Nanobody design against cyanophage Pam3 baseplate plug protein gp18

Target, the Pam3 plug gp18 domain-containing protein: MNVFNVVDYADQQFGTIINGRRVTIRLRYNGTNDRWSFDLSIDDLPVLTGRRIVTGVDLLKPFNFGLGAIFAVAVTPGAVPDRAALPAGTVLLFQASDEEVEAAAA

Starting nanobody (VHH): QVQLQESGGGLVQPGGSLRLSCAASGFTFSKYGMYWVRQAPEKGLEWVSTIGAFDGNTYYKDSVKGRFTVSRDNAKNTLYLQMNSLKPEDAAQYYCARDNFGSSYLLSEEYRGQGTQVTVSS

Modelled complex:
């Protein structure tokens, strides 16, 4: 599991290693719809662009990148992943491994 | 059914320490990530810490990093939060929660405990 540290900047980038591959996530805030999106690169190759962040779904579906899943979850009931919520941690953004997803489905 | 019971809260002075425990039953504890969240009066719920199920990786809100340590004992089905250098702003009701993938919110009543109170005052 990787819990992403979202800082209070509208455009940010961070990286991690998942299953031996360098994974880069770029978060961008869109002021028009008051929502965040992310871009995903694997070993510096862009594979997903402009994916909106919403709660309660695997944000990588329907694609299979071999990274498990990415979820957003509200800590505060009714919180949405708006400009303030991701940096404040009232909505968490995290990656779940294939093992964790399989365990939760059991 | 999932059951979580927090304990170890109390009254401490600023700079003091407490260790919270969360006893788990009704699920295979070792297979789930676990969370600590807190709620202060007149504030919303605030994420504090997470510990992963398989890799044991730990994560902390920035305001508690270096002061709090989350751990787990899978043989005892128990989650811990060691809280050091406590500050007045740490006073809150502390809840443990089991990971609930695919849900829109973390603290459904089915996957959290009743909480334990931490009070920090001189």
């Amino acid at each position: 599991m990787n819990v992403f540290n979202v800082v209070d900047y509208a455009d940010q980038q961070f990286g991690t290693i998942i299953n031996g591959r360098r994974v880069t996530i770029r978060l961008r805030y869109n002021g028009t719809n008051d929502r965040w999106s992310f871009d995903l690169s694997i070993d510096d190759l862009p594979v997903l662009t402009g994916r909106r962040i919403v709660t309660g779904v695997d944000l990588l579906k329907p694609f299979n990148f071999g990274l498990g899943a990415i979820f957003a979850v509200a800590v505060t009931p009714g919180a949405v992943p708006d400009r303030a919520a991701l940096p404040a941690g009232t909505v968490l953004l995290f990656q779940a491994s294939d093992e964790e997803v399989e365990a939760a489905a059991a | 059914q999932v059951q979580l019971q927090e304990s170890g809260g109390g009254l401490v002075q600023p700079g003091g320490s407490l260790r919270l425990s969360c006893a788990a039953s009704g699920f295979t504890f070792s297979k789930y990530g676990m969370y600590w969240v807190r709620q202060a009066p007149e504030k919303g719920l605030e994420w504090v810490s997470t510990i992963g199920a398989f890799d044991g990786n730990t994560y902390y809100k920035d305001s508690v990093k270096g002061r709090f340590t989350v751990s787990r004992d899978n043989a005892k089905n128990t989650l811990y939060l060691q809280m050091n250098s406590l500050k007045p702003e740490d006073a809150a009701q502390y809840y443990c929660a089991r990971d609930n993938f695919g849900s829109s919110y973390l603290l459904s009543e089915e996957y959290r405990g009743q909480g334990t109170q931490v009070t920090v005052s001189s």

The site combined the target's N-terminus (Met1 to Val3), hydrophobic strand residues (Phe71, Leu92, Phe94, Ala96), the stretch from Val73 to Pro77, and a helix carrying Glu99, Glu100, Ala103 and Ala104. In the starting binder, CDR1 met the helix and CDR2 covered the N-terminus. CDR3 set Phe101 against the hydrophobic residues and formed backbone hydrogen bonds with target Ala74. Numbering is sequential along each chain, with no antibody scheme applied. All structures were modelled, and all effects on binding were computed from them rather than measured.

Round 1. With F101R and S103T made in CDR3, binding was predicted to be far poorer. The variant could not be placed reliably. Phe101 had rested against target Met1, Phe71, Phe94 and Ala96, a greasy patch probably ill suited to charged arginine, though the two swaps were not separated.

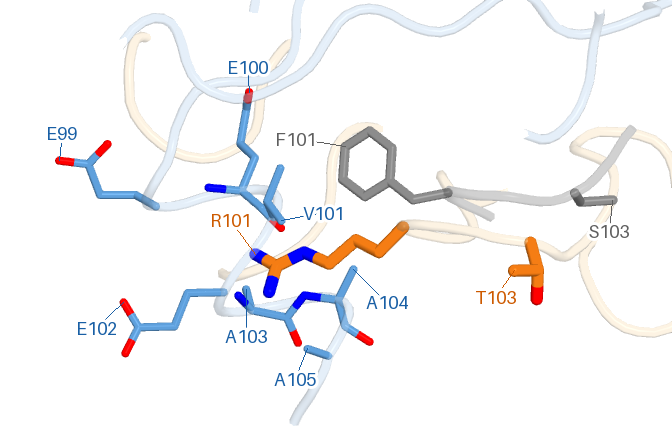
F101R and S103T overlaid on the earlier pose near target Glu99 to Ala105, with old side chains gray, new ones orange and target residues blue. Dashes in these pictures mark polar contacts in a single prediction; the discussion ignores those that don't recur across predictions.

Round 2. Given K31N in CDR1 and S104P in CDR3, predicted binding dropped sharply. Lys31 had touched target Ala103, and the Ser104 backbone had hydrogen-bonded to target Ala74. No dependable complex emerged to show which change mattered.

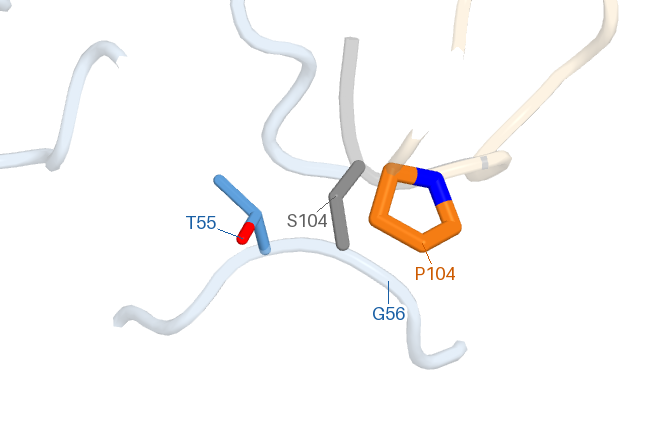
S104P beside target Thr55 and Gly56.

Round 3. With K31D alone, the design likely ranked far below the start as a binder. Its placement was uncertain. Lys31 had lain against target Ala103, on the same helix as Glu99 and Glu100, so reversing its charge may have introduced repulsion.

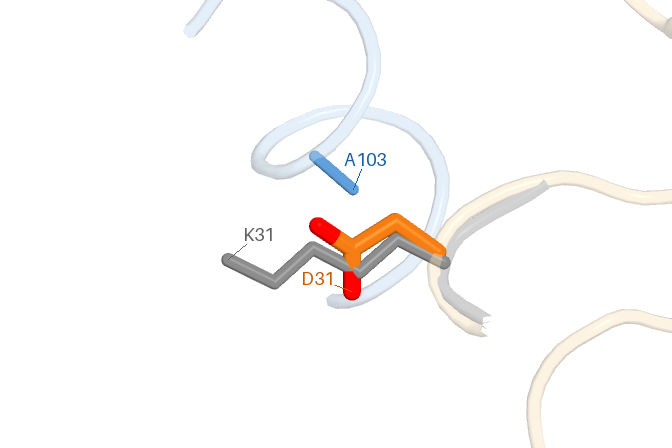
K31D overlaid on the earlier pose beside target Ala103.

Round 4. S103K with L106F, both in CDR3, was a large predicted loss for binding. Ser103 had only grazed the target, while Leu106 had fitted against target Val73 and Val75 and bonded to the Ala74 backbone. Either larger side chain might have crowded this pairing, but there was no trustworthy structure to check.

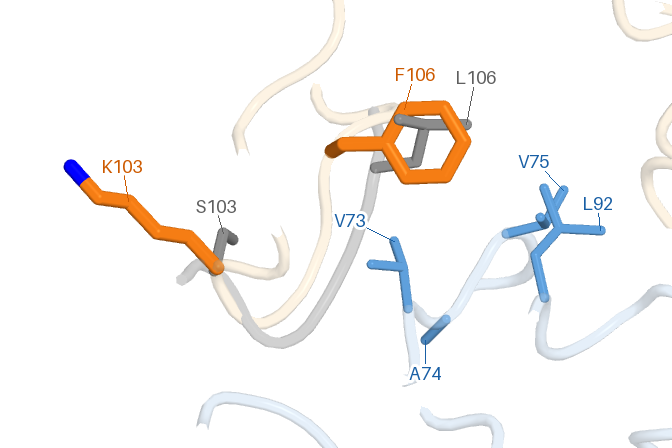
L106F and S103K with target Val73, Ala74, Val75 and Leu92.

Round 5. S103Q, compared with the start, was predicted to reduce affinity greatly. No binding mode was clear. Ser103 had made only faint contact with target Gly56, Ala72 and Val73, so its value may have lain in its small size or its effect on loop shape.

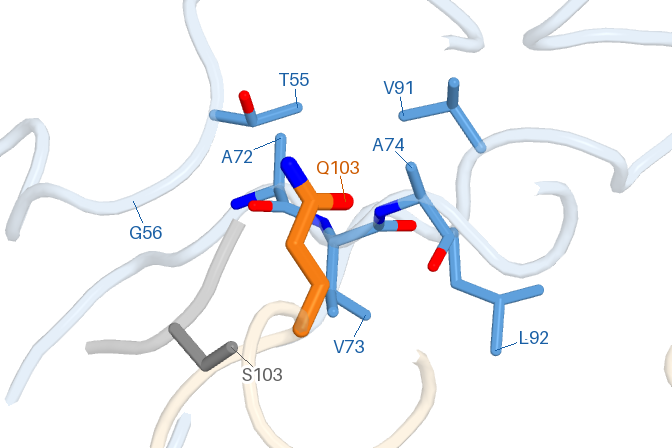
S103Q overlaid on the earlier pose near target Gly56, Ala72 and Val73.

Round 6. With Y59A in CDR2 and E109G in CDR3, binding was expected to be better. Tyr59 had covered target Met1 to Val3 and hydrogen-bonded to the Met1 backbone, whereas alanine touched only Val3. Binder Ala53 and Asn57 gained hydrogen bonds to target Glu100 and Asn2, respectively, and binder Lys61 lost its bond to target Ala88. CDR2 may have settled differently, although position 109, without steady contact in either form, could have contributed indirectly. Both swaps were carried forward.

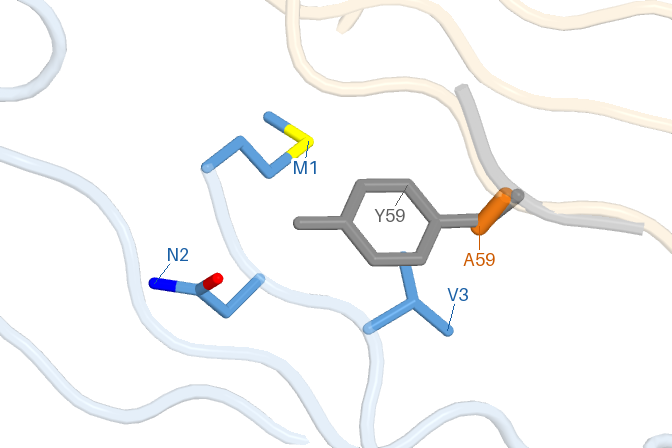
Y59A beside target Met1, Asn2 and Val3.

Round 7. Given A59L and F101H, computed binding fell steeply. The complex could not be modelled with confidence. Leucine added bulk beside target Val3, and histidine made position 101 more polar where it had faced target Phe71 and Phe94. Either could have been responsible.

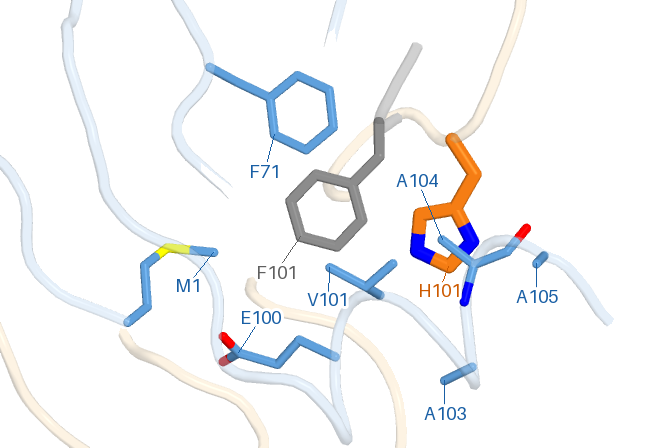
F101H overlaid on the earlier pose near target Met1, Phe71, Val101 and Ala104.

Round 8. With G52M in CDR2 and F101R, the design was predicted to bind far less well than the best design so far. It had no reliable placement. Gly52 had skimmed target Met1 and Glu100, perhaps leaving little room for methionine, and arginine again replaced a ring that had occupied the hydrophobic patch.

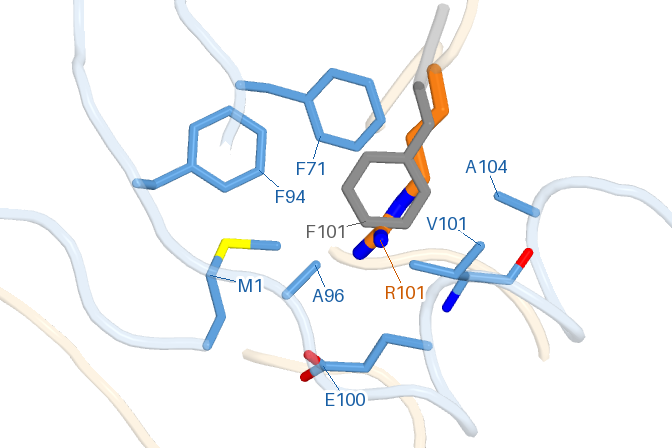
F101R with target Met1, Phe71, Phe94 and Ala96.

Round 9. A59T was a predicted loss for binding. Alanine had sat against target Val3, while threonine only brushed Asn2 and Val3. Binder Thr50 and Asp99 gained contact with target Met1, so the contacts gave no clear explanation.

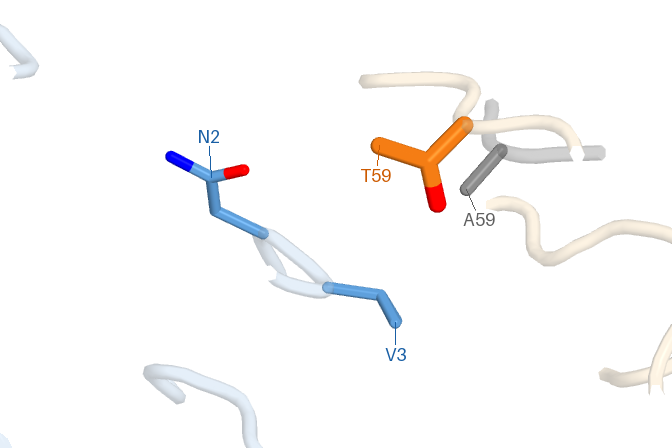
A59T beside target Asn2 and Val3.

Round 10. A59T with D99W in CDR3, compared with the best design so far, was predicted to enhance affinity. Asp99 had scarcely reached target Met1 and Phe94. Tryptophan lay against both, plus target Phe71, Ala96, Glu100, Val101 and Ala104, taking over some contacts from binder Phe101. Since A59T alone had hurt, the gain pointed to D99W, which may have helped by adding hydrophobic surface or by removing an acid from a nonpolar patch. Both swaps were kept.

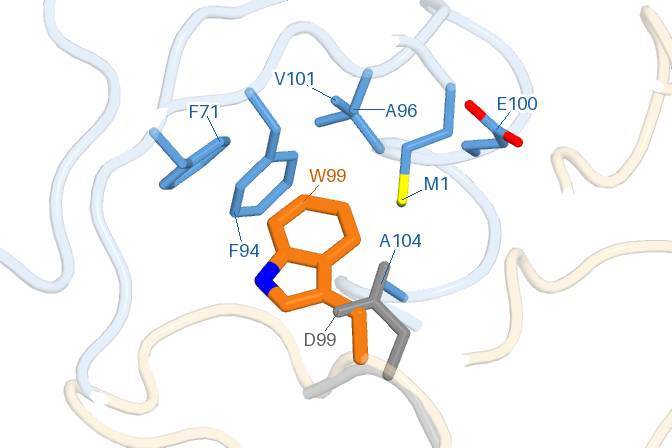
D99W among target Met1, Phe71, Phe94, Ala96 and Glu100.

Round 11. With W99I and S104P made, binding was expected to be poorer. Isoleucine reached only target Met1 and Phe94, and binder Phe101 returned to target Phe94 and Ala96. Pro104 kept the backbone bond to target Ala74 but lost serine's hydrogen bond to target Thr55. Neither swap could be blamed alone.

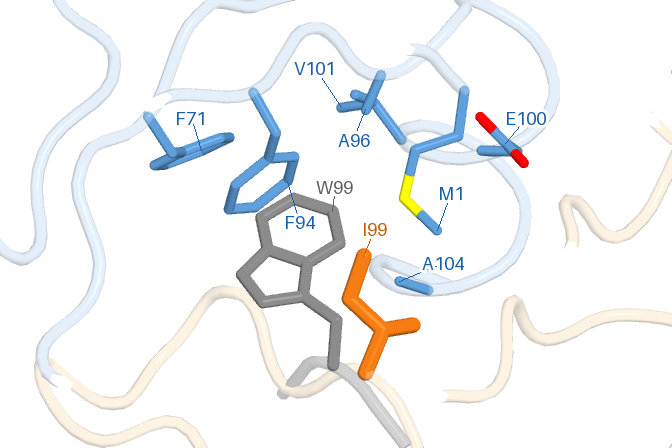
W99I with target Met1, Phe71, Phe94 and Ala96.

Round 12. Given S104H, predicted binding stayed about level. Histidine kept the bonds to target Thr55 and Ala74, added one to the Thr55 backbone and leaned on Thr55 and Gly56. The position evidently had room for a larger polar residue, but the extra contacts brought no clear benefit, and serine stayed.

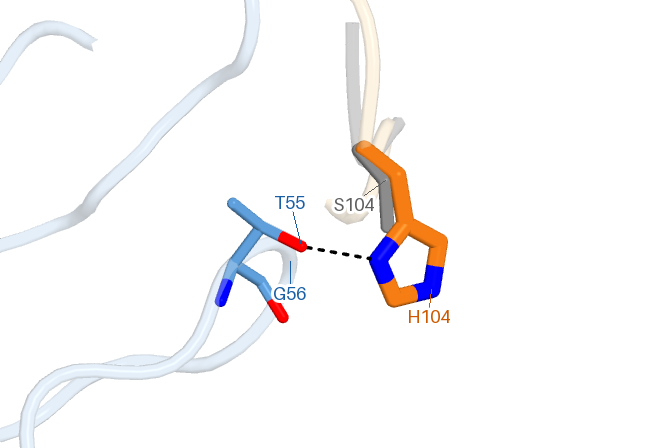
S104H beside target Thr55 and Gly56.

Round 13. With W99S, the design likely ranked alongside the best design so far as a binder. Serine hardly touched target Met1, but binder Phe101 regained target Met1, Phe94 and Ala96. This suggested that Phe101 could cover for the missing ring, and that round 10 owed more to removing aspartate than to adding bulk. Trp99 was retained.

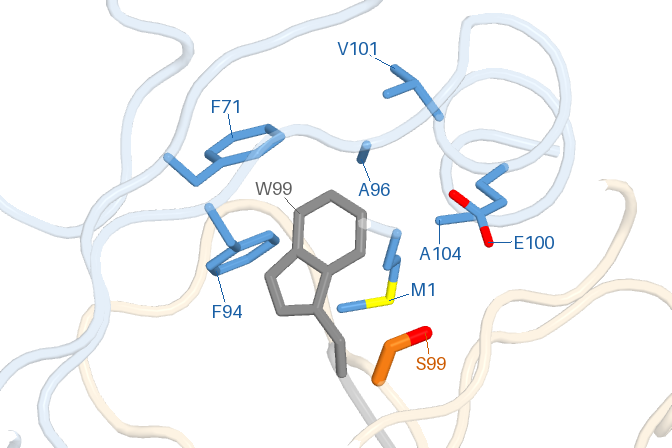
W99S with target Met1, Phe71, Phe94 and Ala96.

Round 14. D55S in CDR2 with L106T was a heavy loss for modelled binding. Ser55 lacked aspartate's hydrogen bond to the target Met1 backbone. Thr106 lost contact with target Val75, and both it and binder Ser104 lost their backbone bonds to target Ala74. Unravelling of this pairing was a plausible cause, though the swaps were not isolated.

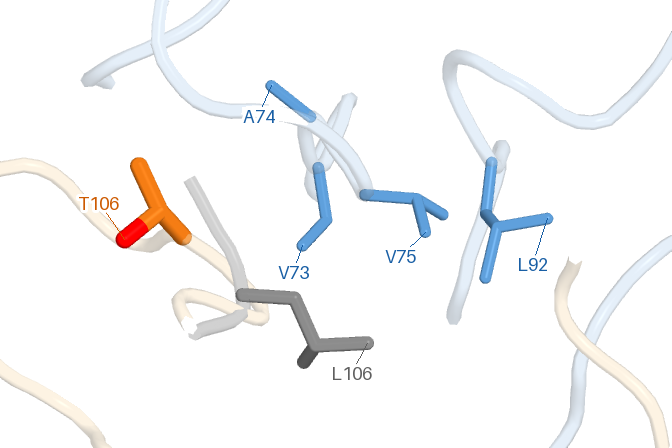
L106T with target Val73, Ala74, Val75 and Leu92.

Round 15. F54A in CDR2 was predicted to roughly preserve affinity. The ring had rested on target Glu99 and Glu100, while alanine just skimmed Glu99. Aromatic contact with these charged residues apparently added little. The swap was not kept.

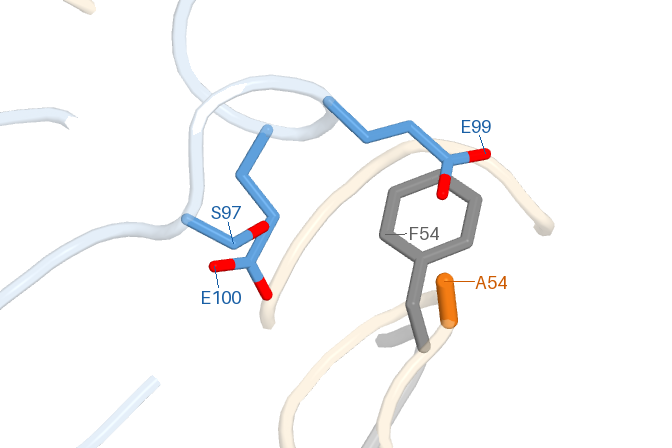
F54A near target Ser97, Glu99 and Glu100.

Round 16. With Y35W made in CDR1, binding was predicted to be better. Tyrosine had touched target Met1 and Leu92, and tryptophan extended that contact to Val3 and Phe94. The broader ring probably filled the hydrophobic surface between the N-terminus and the strands more completely. The swap was carried forward.

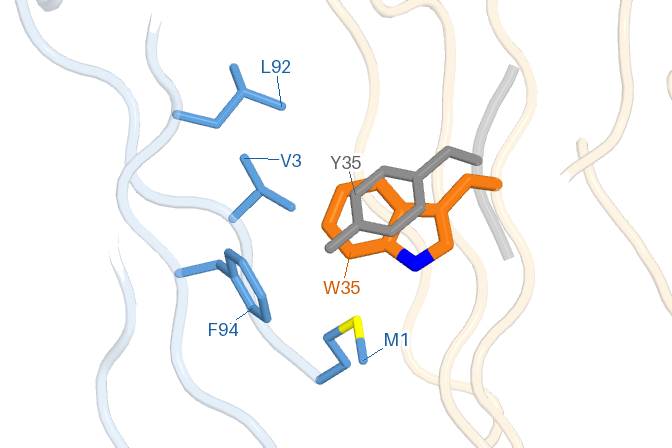
Y35W among target Met1, Val3, Leu92 and Phe94.

Round 17. Given D55Y, computed binding held about steady. Tyrosine traded the hydrogen bond to the target Met1 backbone for a bond and close contact with target Glu99, while binder Thr59 gained a bond to the target Val3 backbone. The exchange seemed even, and Asp55 stayed.

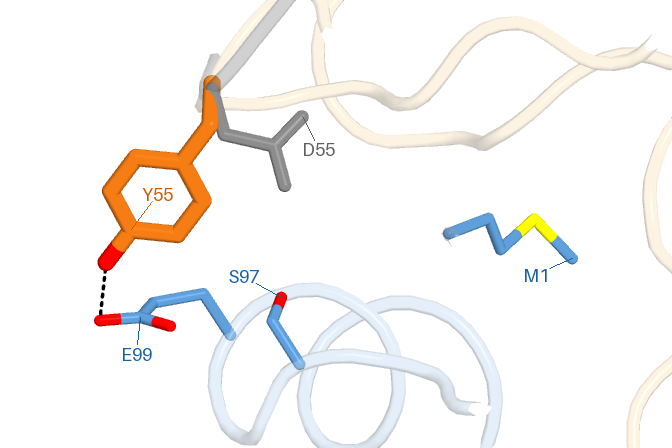
D55Y near target Met1, Ser97 and Glu99.

Round 18. With W35T and F54K, the design ranked far below the best design so far in predicted binding. Neither new residue held steady contact with the target. Because alanine had been tolerated at position 54, the likelier cause was uncovering target Met1, Val3, Leu92 and Phe94, though a penalty from lysine could not be excluded.

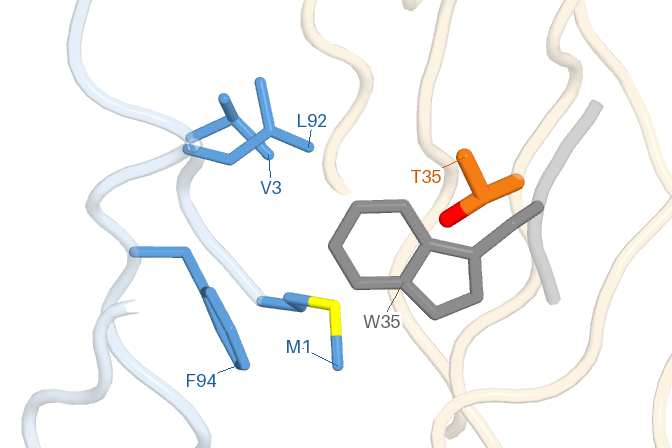
W35T with target Met1, Val3, Leu92 and Phe94.

The best design overall came from round 16. It carried Y35W, Y59T, D99W and E109G, had a confidently modelled interface, and was predicted to bind far better than the start.

Final sequence: QVQLQESGGGLVQPGGSLRLSCAASGFTFSKYGMWWVRQAPEKGLEWVSTIGAFDGNTTYKDSVKGRFTVSRDNAKNTLYLQMNSLKPEDAAQYYCARWNFGSSYLLSGEYRGQGTQVTVSS

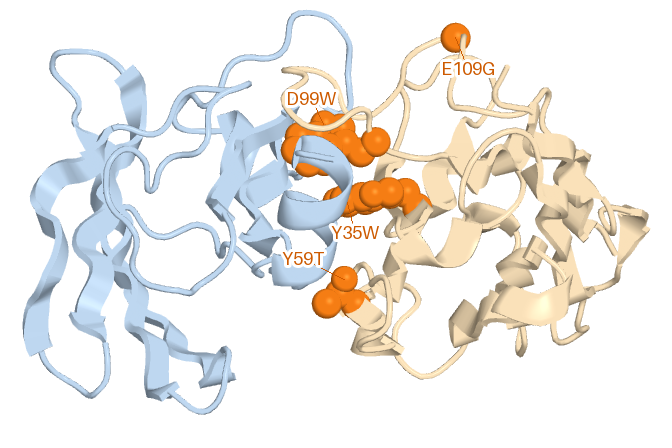
The final complex, with the target pale blue, the binder pale orange and side chains that differ from the start as orange spheres.

The predictions favored aromatic cover of the target's hydrophobic face, with binder Trp35 over target Met1, Val3, Leu92 and Phe94, and binder Phe101 against target Phe71, Val101 and Ala104. Binder position 99 did about equally well with tryptophan or serine, so avoiding aspartate seemed to matter most there. They also favored keeping the backbones of binder residues 104 and 106 paired with target Ala74, alongside a small Ser103 and a hydrophobic Leu106. In CDR2, position 54 tolerated alanine and position 55 tyrosine, while alanine beat threonine at 59 in their only direct comparison. The changes to avoid were aspartate at binder position 31 and glutamine at 103, and, on the weaker evidence of paired swaps, polar or charged residues at 101 and threonine at 35 or 106.